The binder covered a surface of a GCN5-related N-acetyltransferase from Cyanophyceae made of several strands, an adjoining helix and the loops around them, where hydrophobic side chains lay among charged ones. All structures and binding effects described here were predicted, not measured, and may be mistaken.

Target sequence: MQRHFAQLNNGTGLWAIALKDSREIVGTIILIQLRDEKENLTQDYEIGWHLKKSAWGKGYATEAAKAILDYGFNTLKLPVIYAIARSENVRSLRVIQRLGMIPIGRTNRYYKMELEMFKLEAPKEQTHE

Starting minibinder, 63 residues: MIETPRHIDVAVFDAAEELARRDPRALEIAEELDRDARESRLRGEALSDEDIARARAIVKPPQ

Modelled complex:
């Protein structure tokens, strides 16, 4: 079965994170379908970020994640988005908390790793203030 | 009172879609980068200089 790459063409993928002023690339951010332990794509979507060390501690991951969550919920119409991380990945766990994502326990289903898993459900749409 | 992004250009939707129009191999680059860097990302390790260079291929150079 050779269709996992085509599903990334549905508006999900991997993006570069750039500083506004300098245009310096400081990281990446993803919104992709999770793969189970057999590497089959699931119907569950993962948000994830990866920054170079000099960019840590400056709020960049949170800013990027908010934009991608908005895109996933409001443009792609995803009902829920997940985040996963190793327990020792304190930086990502802190970002996940700032985003208001809800812990749903540990899993070993993905990437042959034991990971903490979180979700955020799409907010209800508001048309007026 | 709406918070606006101040530090990053996360109108990356434009950058990713623009890259696909300019470089038809952009999705292959992105998939390889994600696959190669995935374990590092999940463990909370820093993105490498090599992977930064690969990520640069995804965005349009400034004018």
């Amino acid at each position: 079965m050779q269709r996992h790459f085509a599903q990334l063409n549905n508006g999900t993928g991997l993006w570069a994170i750039a500083l506004k002023d300098s245009r310096e690339i400081v990281g990446t951010i993803i919104l992709i379908q999770l793969r189970d332990e057999k590497e089959n794509l699931t119907q569950d979507y993962e948000i994830g970020w990866h920054l170079k060390k000099s960019a840590w501690g400056k709020g960049y991951a949170t800013e990027a994640a908010k934009a991608i969550l908005d895109y996933g919920f409001n443009t792609l119409k995803l009902p829920v988005i997940y985040a996963i991380a190793r327990s020792e990945n304190v930086r990502s766990l802190r970002v996940i908390q700032r985003l208001g994502m809800i812990p749903i326990g540990r899993t070993n289903r993905y990437y042959k790793m034991e990971l903490e898993m979180f979700k955020l459900e799409a907010p209800k749409e508001q048309t007026h203030e | 009172m709406i918070e606006t992004p101040r530090h990053i250009d996360v109108a990356v939707f434009d950058a990713a879609e623009e890259l696909a129009r300019r470089d038809p191999r952009a999705l292959e680059i992105a998939e390889e980068l994600d696959r190669d860097a995935r374990e590092s990302r999940l463990r909370g390790e820093a993105l490498s200089d090599e992977d930064i260079a690969r990520a640069r291929a995804i965005v349009k150079p400034p004018q």

Each mutant was made from the best design so far, the baseline, and compared with it. Mutations always refer to the binder.

His7Phe and Ala11Asn changed the binder's strand. His7 had hydrogen-bonded to target Lys20 and Glu63 and touched Tyr60, while Ala11 had no steady partner. Computed binding went up, and both mutations were kept. In a shifted pose, Phe7 lay against target Ile17, Ala18, Leu19, Tyr60 and Glu63, Asn11 met target Trp15, and binder Ile2 reached target Trp15, Ala67 and Tyr71. Better hydrophobic burial may have helped, though neither mutation was tested alone.

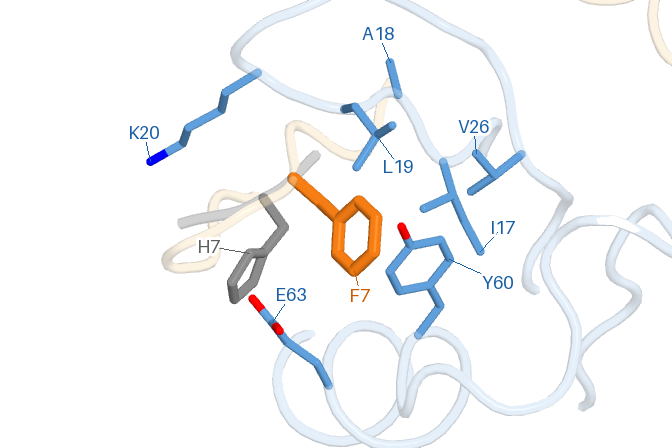
His7Phe, with the old side chain gray, the new one orange and target residues, including Ile17, Leu19 and Tyr60, blue. The close-ups each come from a single predicted structure, whose polar contacts are dashed; only those that persist from model to model count as bonds in the text.

Ala30Leu and Leu42Ile altered the second helix, where Ala30 had no lasting contact and Leu42 rested on target Tyr111 and Met113. The mutant scored far below the baseline. Leu30 grazed target Leu14 and Ile42 added target Leu115, but the pose moved and binder Ile2 lost its contacts, a possible cause.

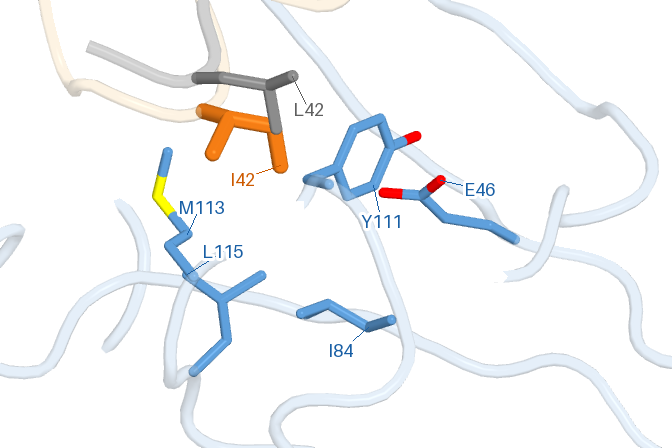
Leu42Ile near target Tyr111, Met113 and Leu115.

Arg6Asn replaced a loop arginine that bonded to the backbones of target Lys20 and Lys58, touched Tyr60 and formed a salt bridge with Glu63. Computed binding hardly changed, so arginine stayed. Asn6 retained hydrogen bonds to target Lys20 and Glu63, suggesting that the salt bridge was dispensable.

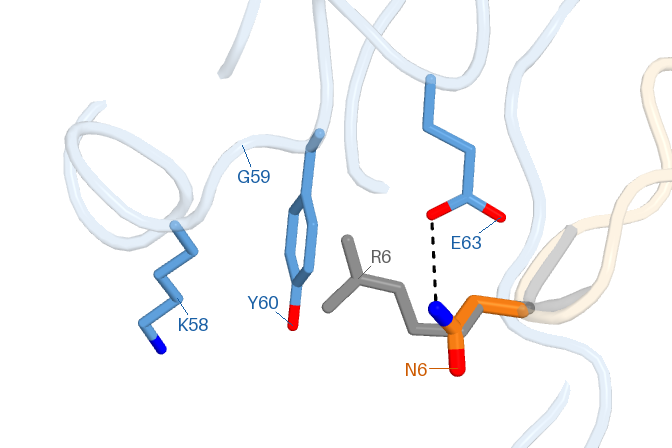
Arg6Asn beside target Lys58, Tyr60 and Glu63.

Asn11Leu came with Ala37Ser. Asn11 had touched target Trp15, and the Ala37 backbone had bonded to target His50. The pair was predicted to weaken binding. Leu11 paired with target Ala16 in a shifted pose, while Ser37 only brushed target His50. Either the strand's rearrangement or the missing hydrogen bond could have been responsible.

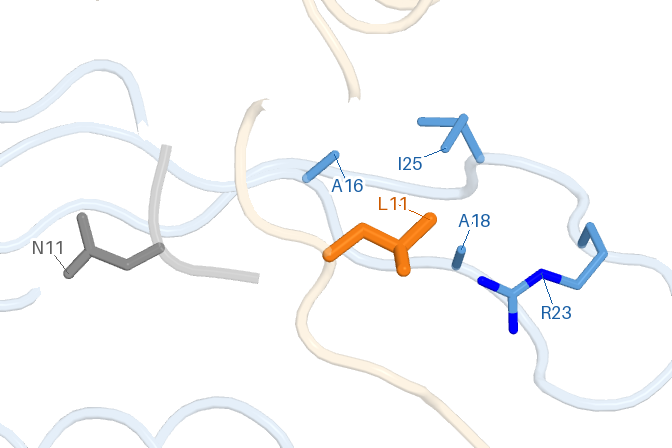
Asn11Leu with target Ala16, Ala18, Arg23 and Ile25.

Val10Leu and Asn11Phe replaced strand neighbors, the first paired with the backbone of target Ala16 and the second touching Trp15. This mutant was expected to be a much weaker binder. Leu10 met target Ile17 and Ala64, Phe11 met target Ala18, and binder Ile2 came away. The bulkier pair probably pushed the strand out of register.

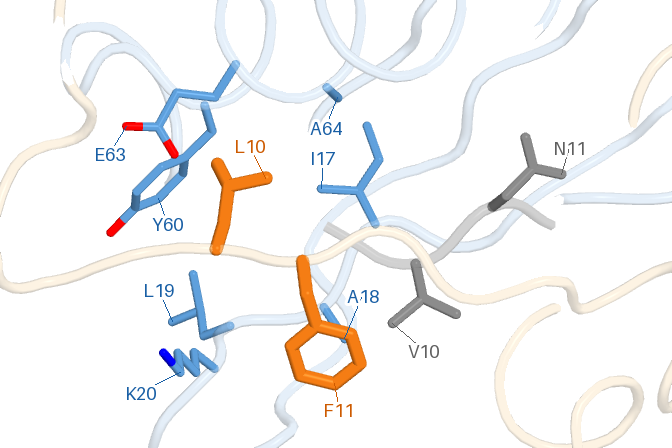
Val10Leu and Asn11Phe near target Ile17, Ala18 and Ala64.

Ala46Ser added a hydroxyl to a loop residue lying against target Lys52, Lys53 and Trp56. It scored about level with the baseline and was not kept. Serine held those contacts and made a backbone hydrogen bond to target His50, so another small side chain apparently fitted.

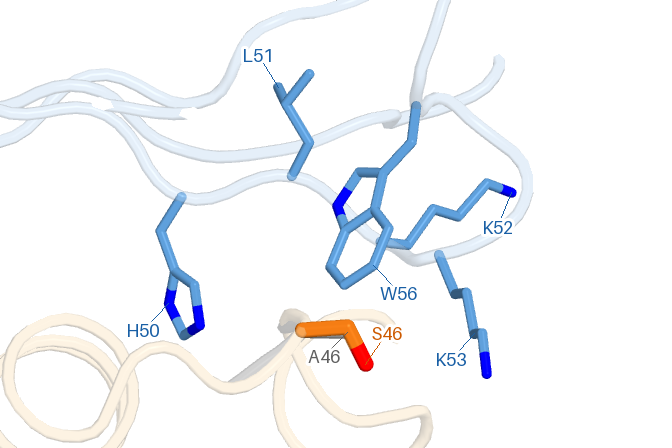
Ala46Ser beside target His50, Lys52, Lys53 and Trp56.

Arg6Tyr put a ring in place of the arginine that engaged target Lys20, Lys58, Tyr60 and Glu63. Computed binding went down. Tyr6 touched target Lys20 but paired its backbone with Ala18 instead, and binder Ile2 lost its packing. Since asparagine had been tolerated, altered backbone bonding was a likelier cause than lost charge.

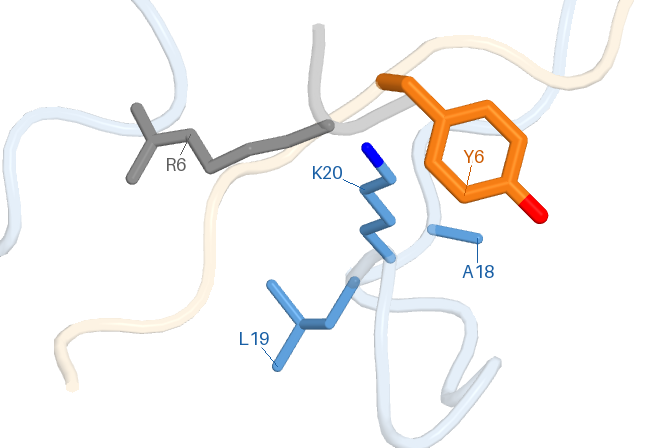
Arg6Tyr with target Ala18, Leu19 and Lys20.

Lys60Gln changed a residue near the binder's C-terminus that had no steady target contact. It was predicted to stabilize the complex and joined the baseline. Gln60 hydrogen-bonded to the backbone of target Arg23 and lay against Arg23 and Ile25. A neutral amide may have approached that arginine more easily than a positive lysine could.

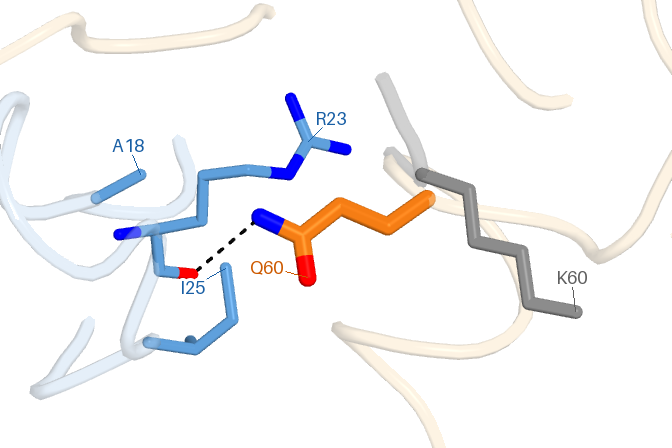
Lys60Gln near target Ala18, Arg23 and Ile25.

Asp34Thr and Leu42Trp changed the second helix, where Asp34 touched target Leu14 and Leu42 touched target Tyr111 and Met113. The mutant scored below the baseline. Thr34 met target Phe5 and Trp42 added target Arg86 and Leu115, but binder Ala37 lost its bond to target His50. The helix may have sat less well despite the added packing.

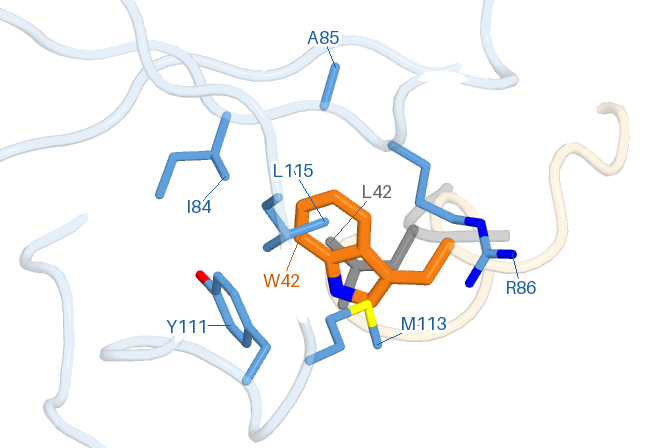
Leu42Trp among target Arg86, Tyr111, Met113 and Leu115.

Phe7Pro was combined with Arg35Glu. Phe7 had covered target Ile17, Leu19, Tyr60 and Glu63, whereas Arg35 had no regular partner. Computed binding went down sharply. The pose shifted, and both new residues made only glancing contact. Proline lacks both an aromatic ring and a backbone NH, which probably suited the strand poorly, although Glu35 may have contributed.

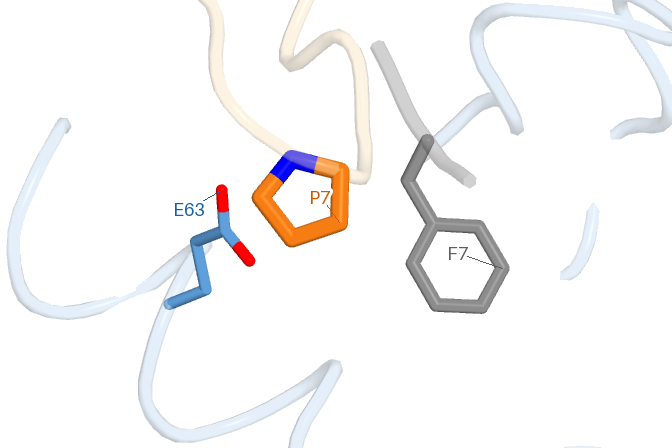
Phe7Pro beside target Glu63.

Glu45His changed a loop residue whose backbone bonded to target His50. Predicted binding was essentially unchanged, and the baseline stood. His45 made the same bond, consistent with a contact that depended little on the side chain.

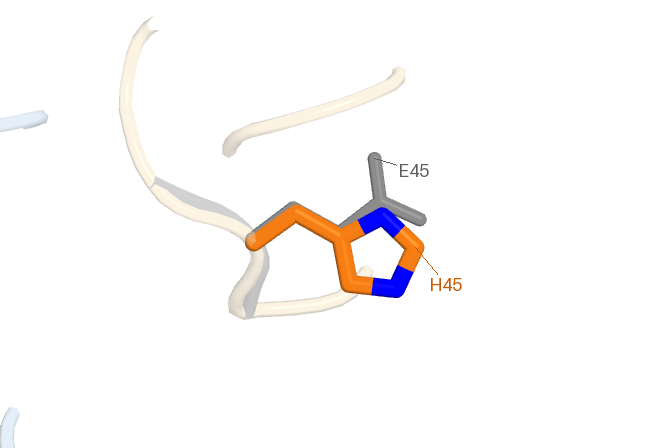
Glu45His, with no target residue close enough to be drawn.

Phe7Asp exchanged the ring on target Ile17, Leu19, Tyr60 and Glu63 for a short acid. It was predicted to destabilize the complex greatly. In a shifted pose, Asp7 made backbone bonds to target Lys20 and Glu63 but left Ile17 and Leu19. Lost burial and repulsion from nearby target Glu63 were the likely costs.

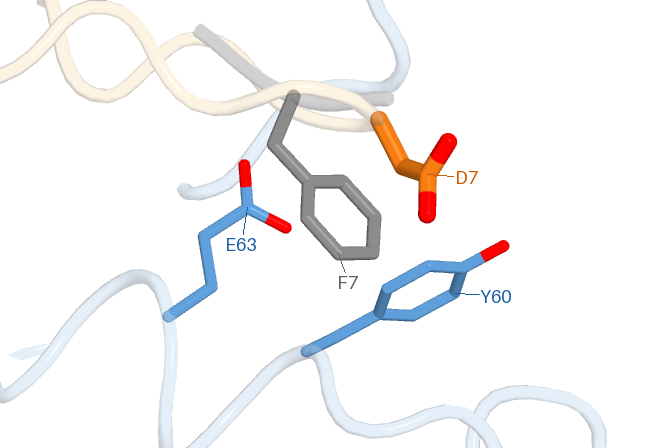
Phe7Asp near target Tyr60 and Glu63.

Ile8Trp enlarged a strand residue that paired with the backbone of target Ala18 and leaned on Lys20. The mutant scored about the same as the baseline and was set aside. Trp8 preserved both interactions, so its extra bulk seemed to add little.

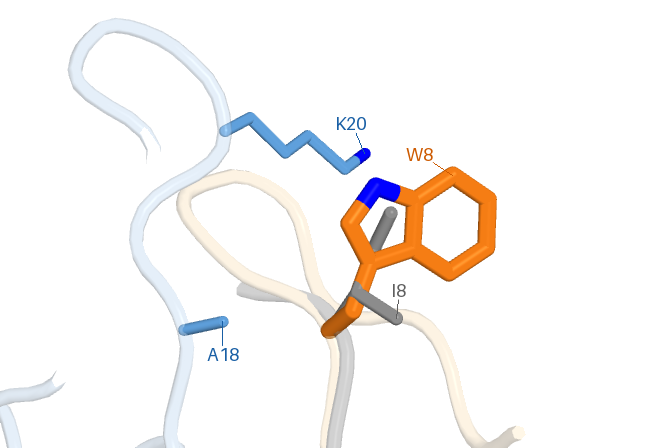
Ile8Trp with target Ala18 and Lys20.

Thr4Asp accompanied Phe7Val. Thr4 had hydrogen-bonded to target Lys20 and Glu63, and Phe7 had occupied the patch around target Ile17 and Tyr60. Computed binding held about steady, and neither was adopted. Asp4 scarcely reached the target, but Val7 contacted target Ile17, Tyr60, Glu63 and Ala64. A smaller hydrophobic side chain could apparently serve, at least in this combination.

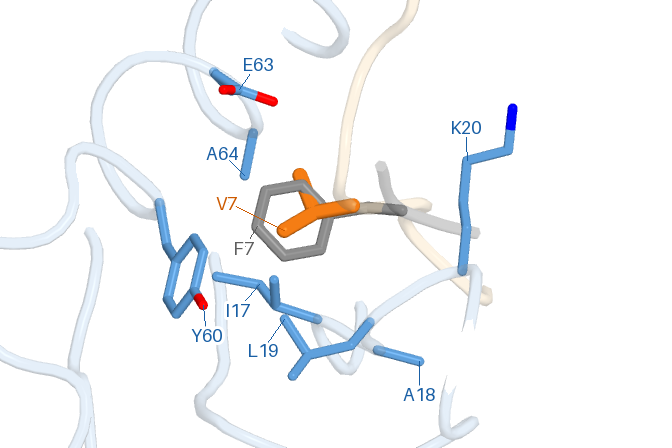
Phe7Val among target Ile17, Tyr60, Glu63 and Ala64.

Ile8Leu and Val12Ala replaced residues paired with the backbones of target Ala18 and Leu14, respectively. Val12 also rested on target Leu14, Trp15 and Ala16. The mutant was expected to be a weaker binder. Leu8 gave up its pairing and touched target Ile68, while Ala12 kept only target Leu14. Disturbed pairing, reduced packing or both could explain the drop.

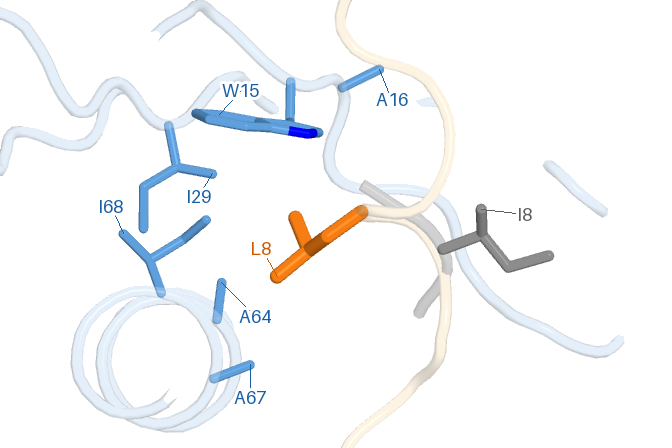
Ile8Leu near target Trp15, Ala64 and Ile68.

Ile2Val and Ala46Gly trimmed two loop residues. Ile2 had sat on target Trp15, Ala67 and Tyr71, and Ala46 on target Lys52, Lys53 and Trp56. Together they were predicted to weaken binding substantially. The pose moved, Val2 had no steady contact and Gly46 only skimmed the target. One or both residues were probably too small for their sites.

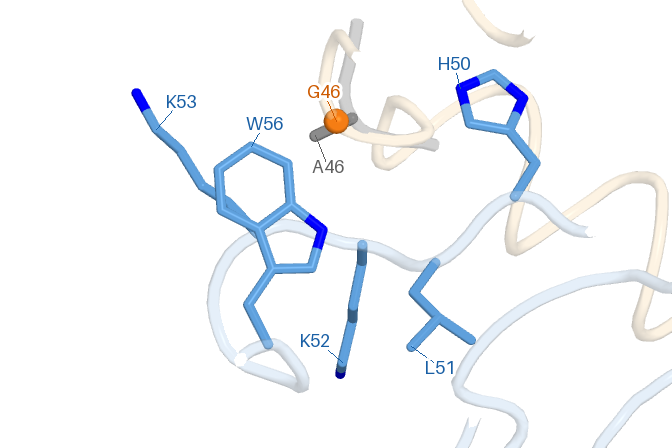
Ala46Gly beside target His50, Lys53 and Trp56.

Asp9Leu replaced a strand acid that touched only target Trp15. Computed binding went up, and the mutation was kept. Leu9 packed against target Trp15, Ile17 and Ile68, a nonpolar patch that presumably suited leucine better than a carboxylate, which is costly to remove from water.

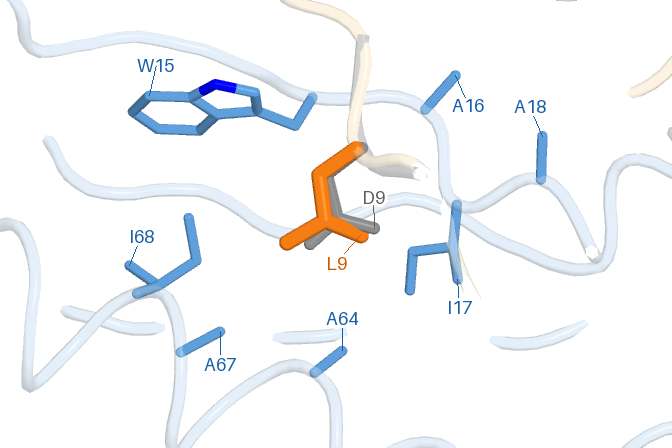
Asp9Leu among target Trp15, Ile17 and Ile68.

The best design carried His7Phe, Asp9Leu, Ala11Asn and Lys60Gln. It was expected to be a much stronger binder than the starting design, and its interface was modelled with confidence.

Final sequence: MIETPRFILVNVFDAAEELARRDPRALEIAEELDRDARESRLRGEALSDEDIARARAIVQPPQ

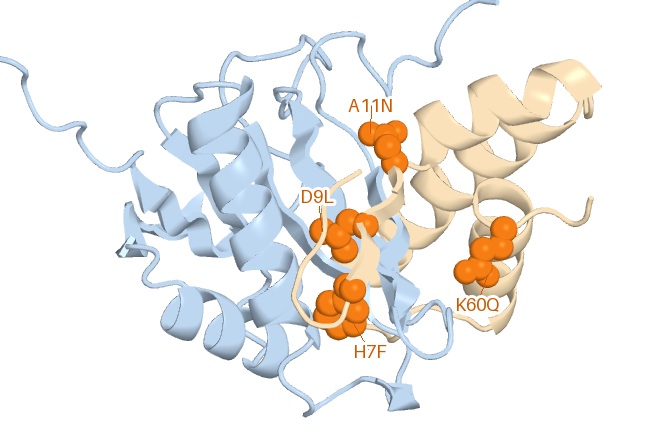
The whole final complex, with the target pale blue, the binder pale orange and side chains that differ from the start as orange spheres.

Overall, the predictions favored a binder whose positions 6, 8, 10 and 12 paired backbone to backbone with target Lys20, Ala18, Ala16 and Leu14. Between those bonds they favored hydrophobic side chains at binder positions 7 and 9, covering target Trp15, Ile17, Tyr60 and Ile68, with binder Ile2 extending the patch to target Tyr71. Elsewhere the preferred binder had a neutral glutamine at 60 beside target Arg23 and a small alanine or serine at 46. It also retained Arg41 in a salt bridge with target Glu46 and Leu47 paired with target Leu51, though neither was varied.

The predictions argued against aspartate at binder position 7 or 9 and tyrosine at 6. Proline at 7, leucine at 8 with alanine at 12, bulkier hydrophobic residues at 10 and 11, replacements for Leu42, and smaller residues at 2 and 46 also appeared in predicted weaker binders, but only in double mutants, so their separate costs remained uncertain.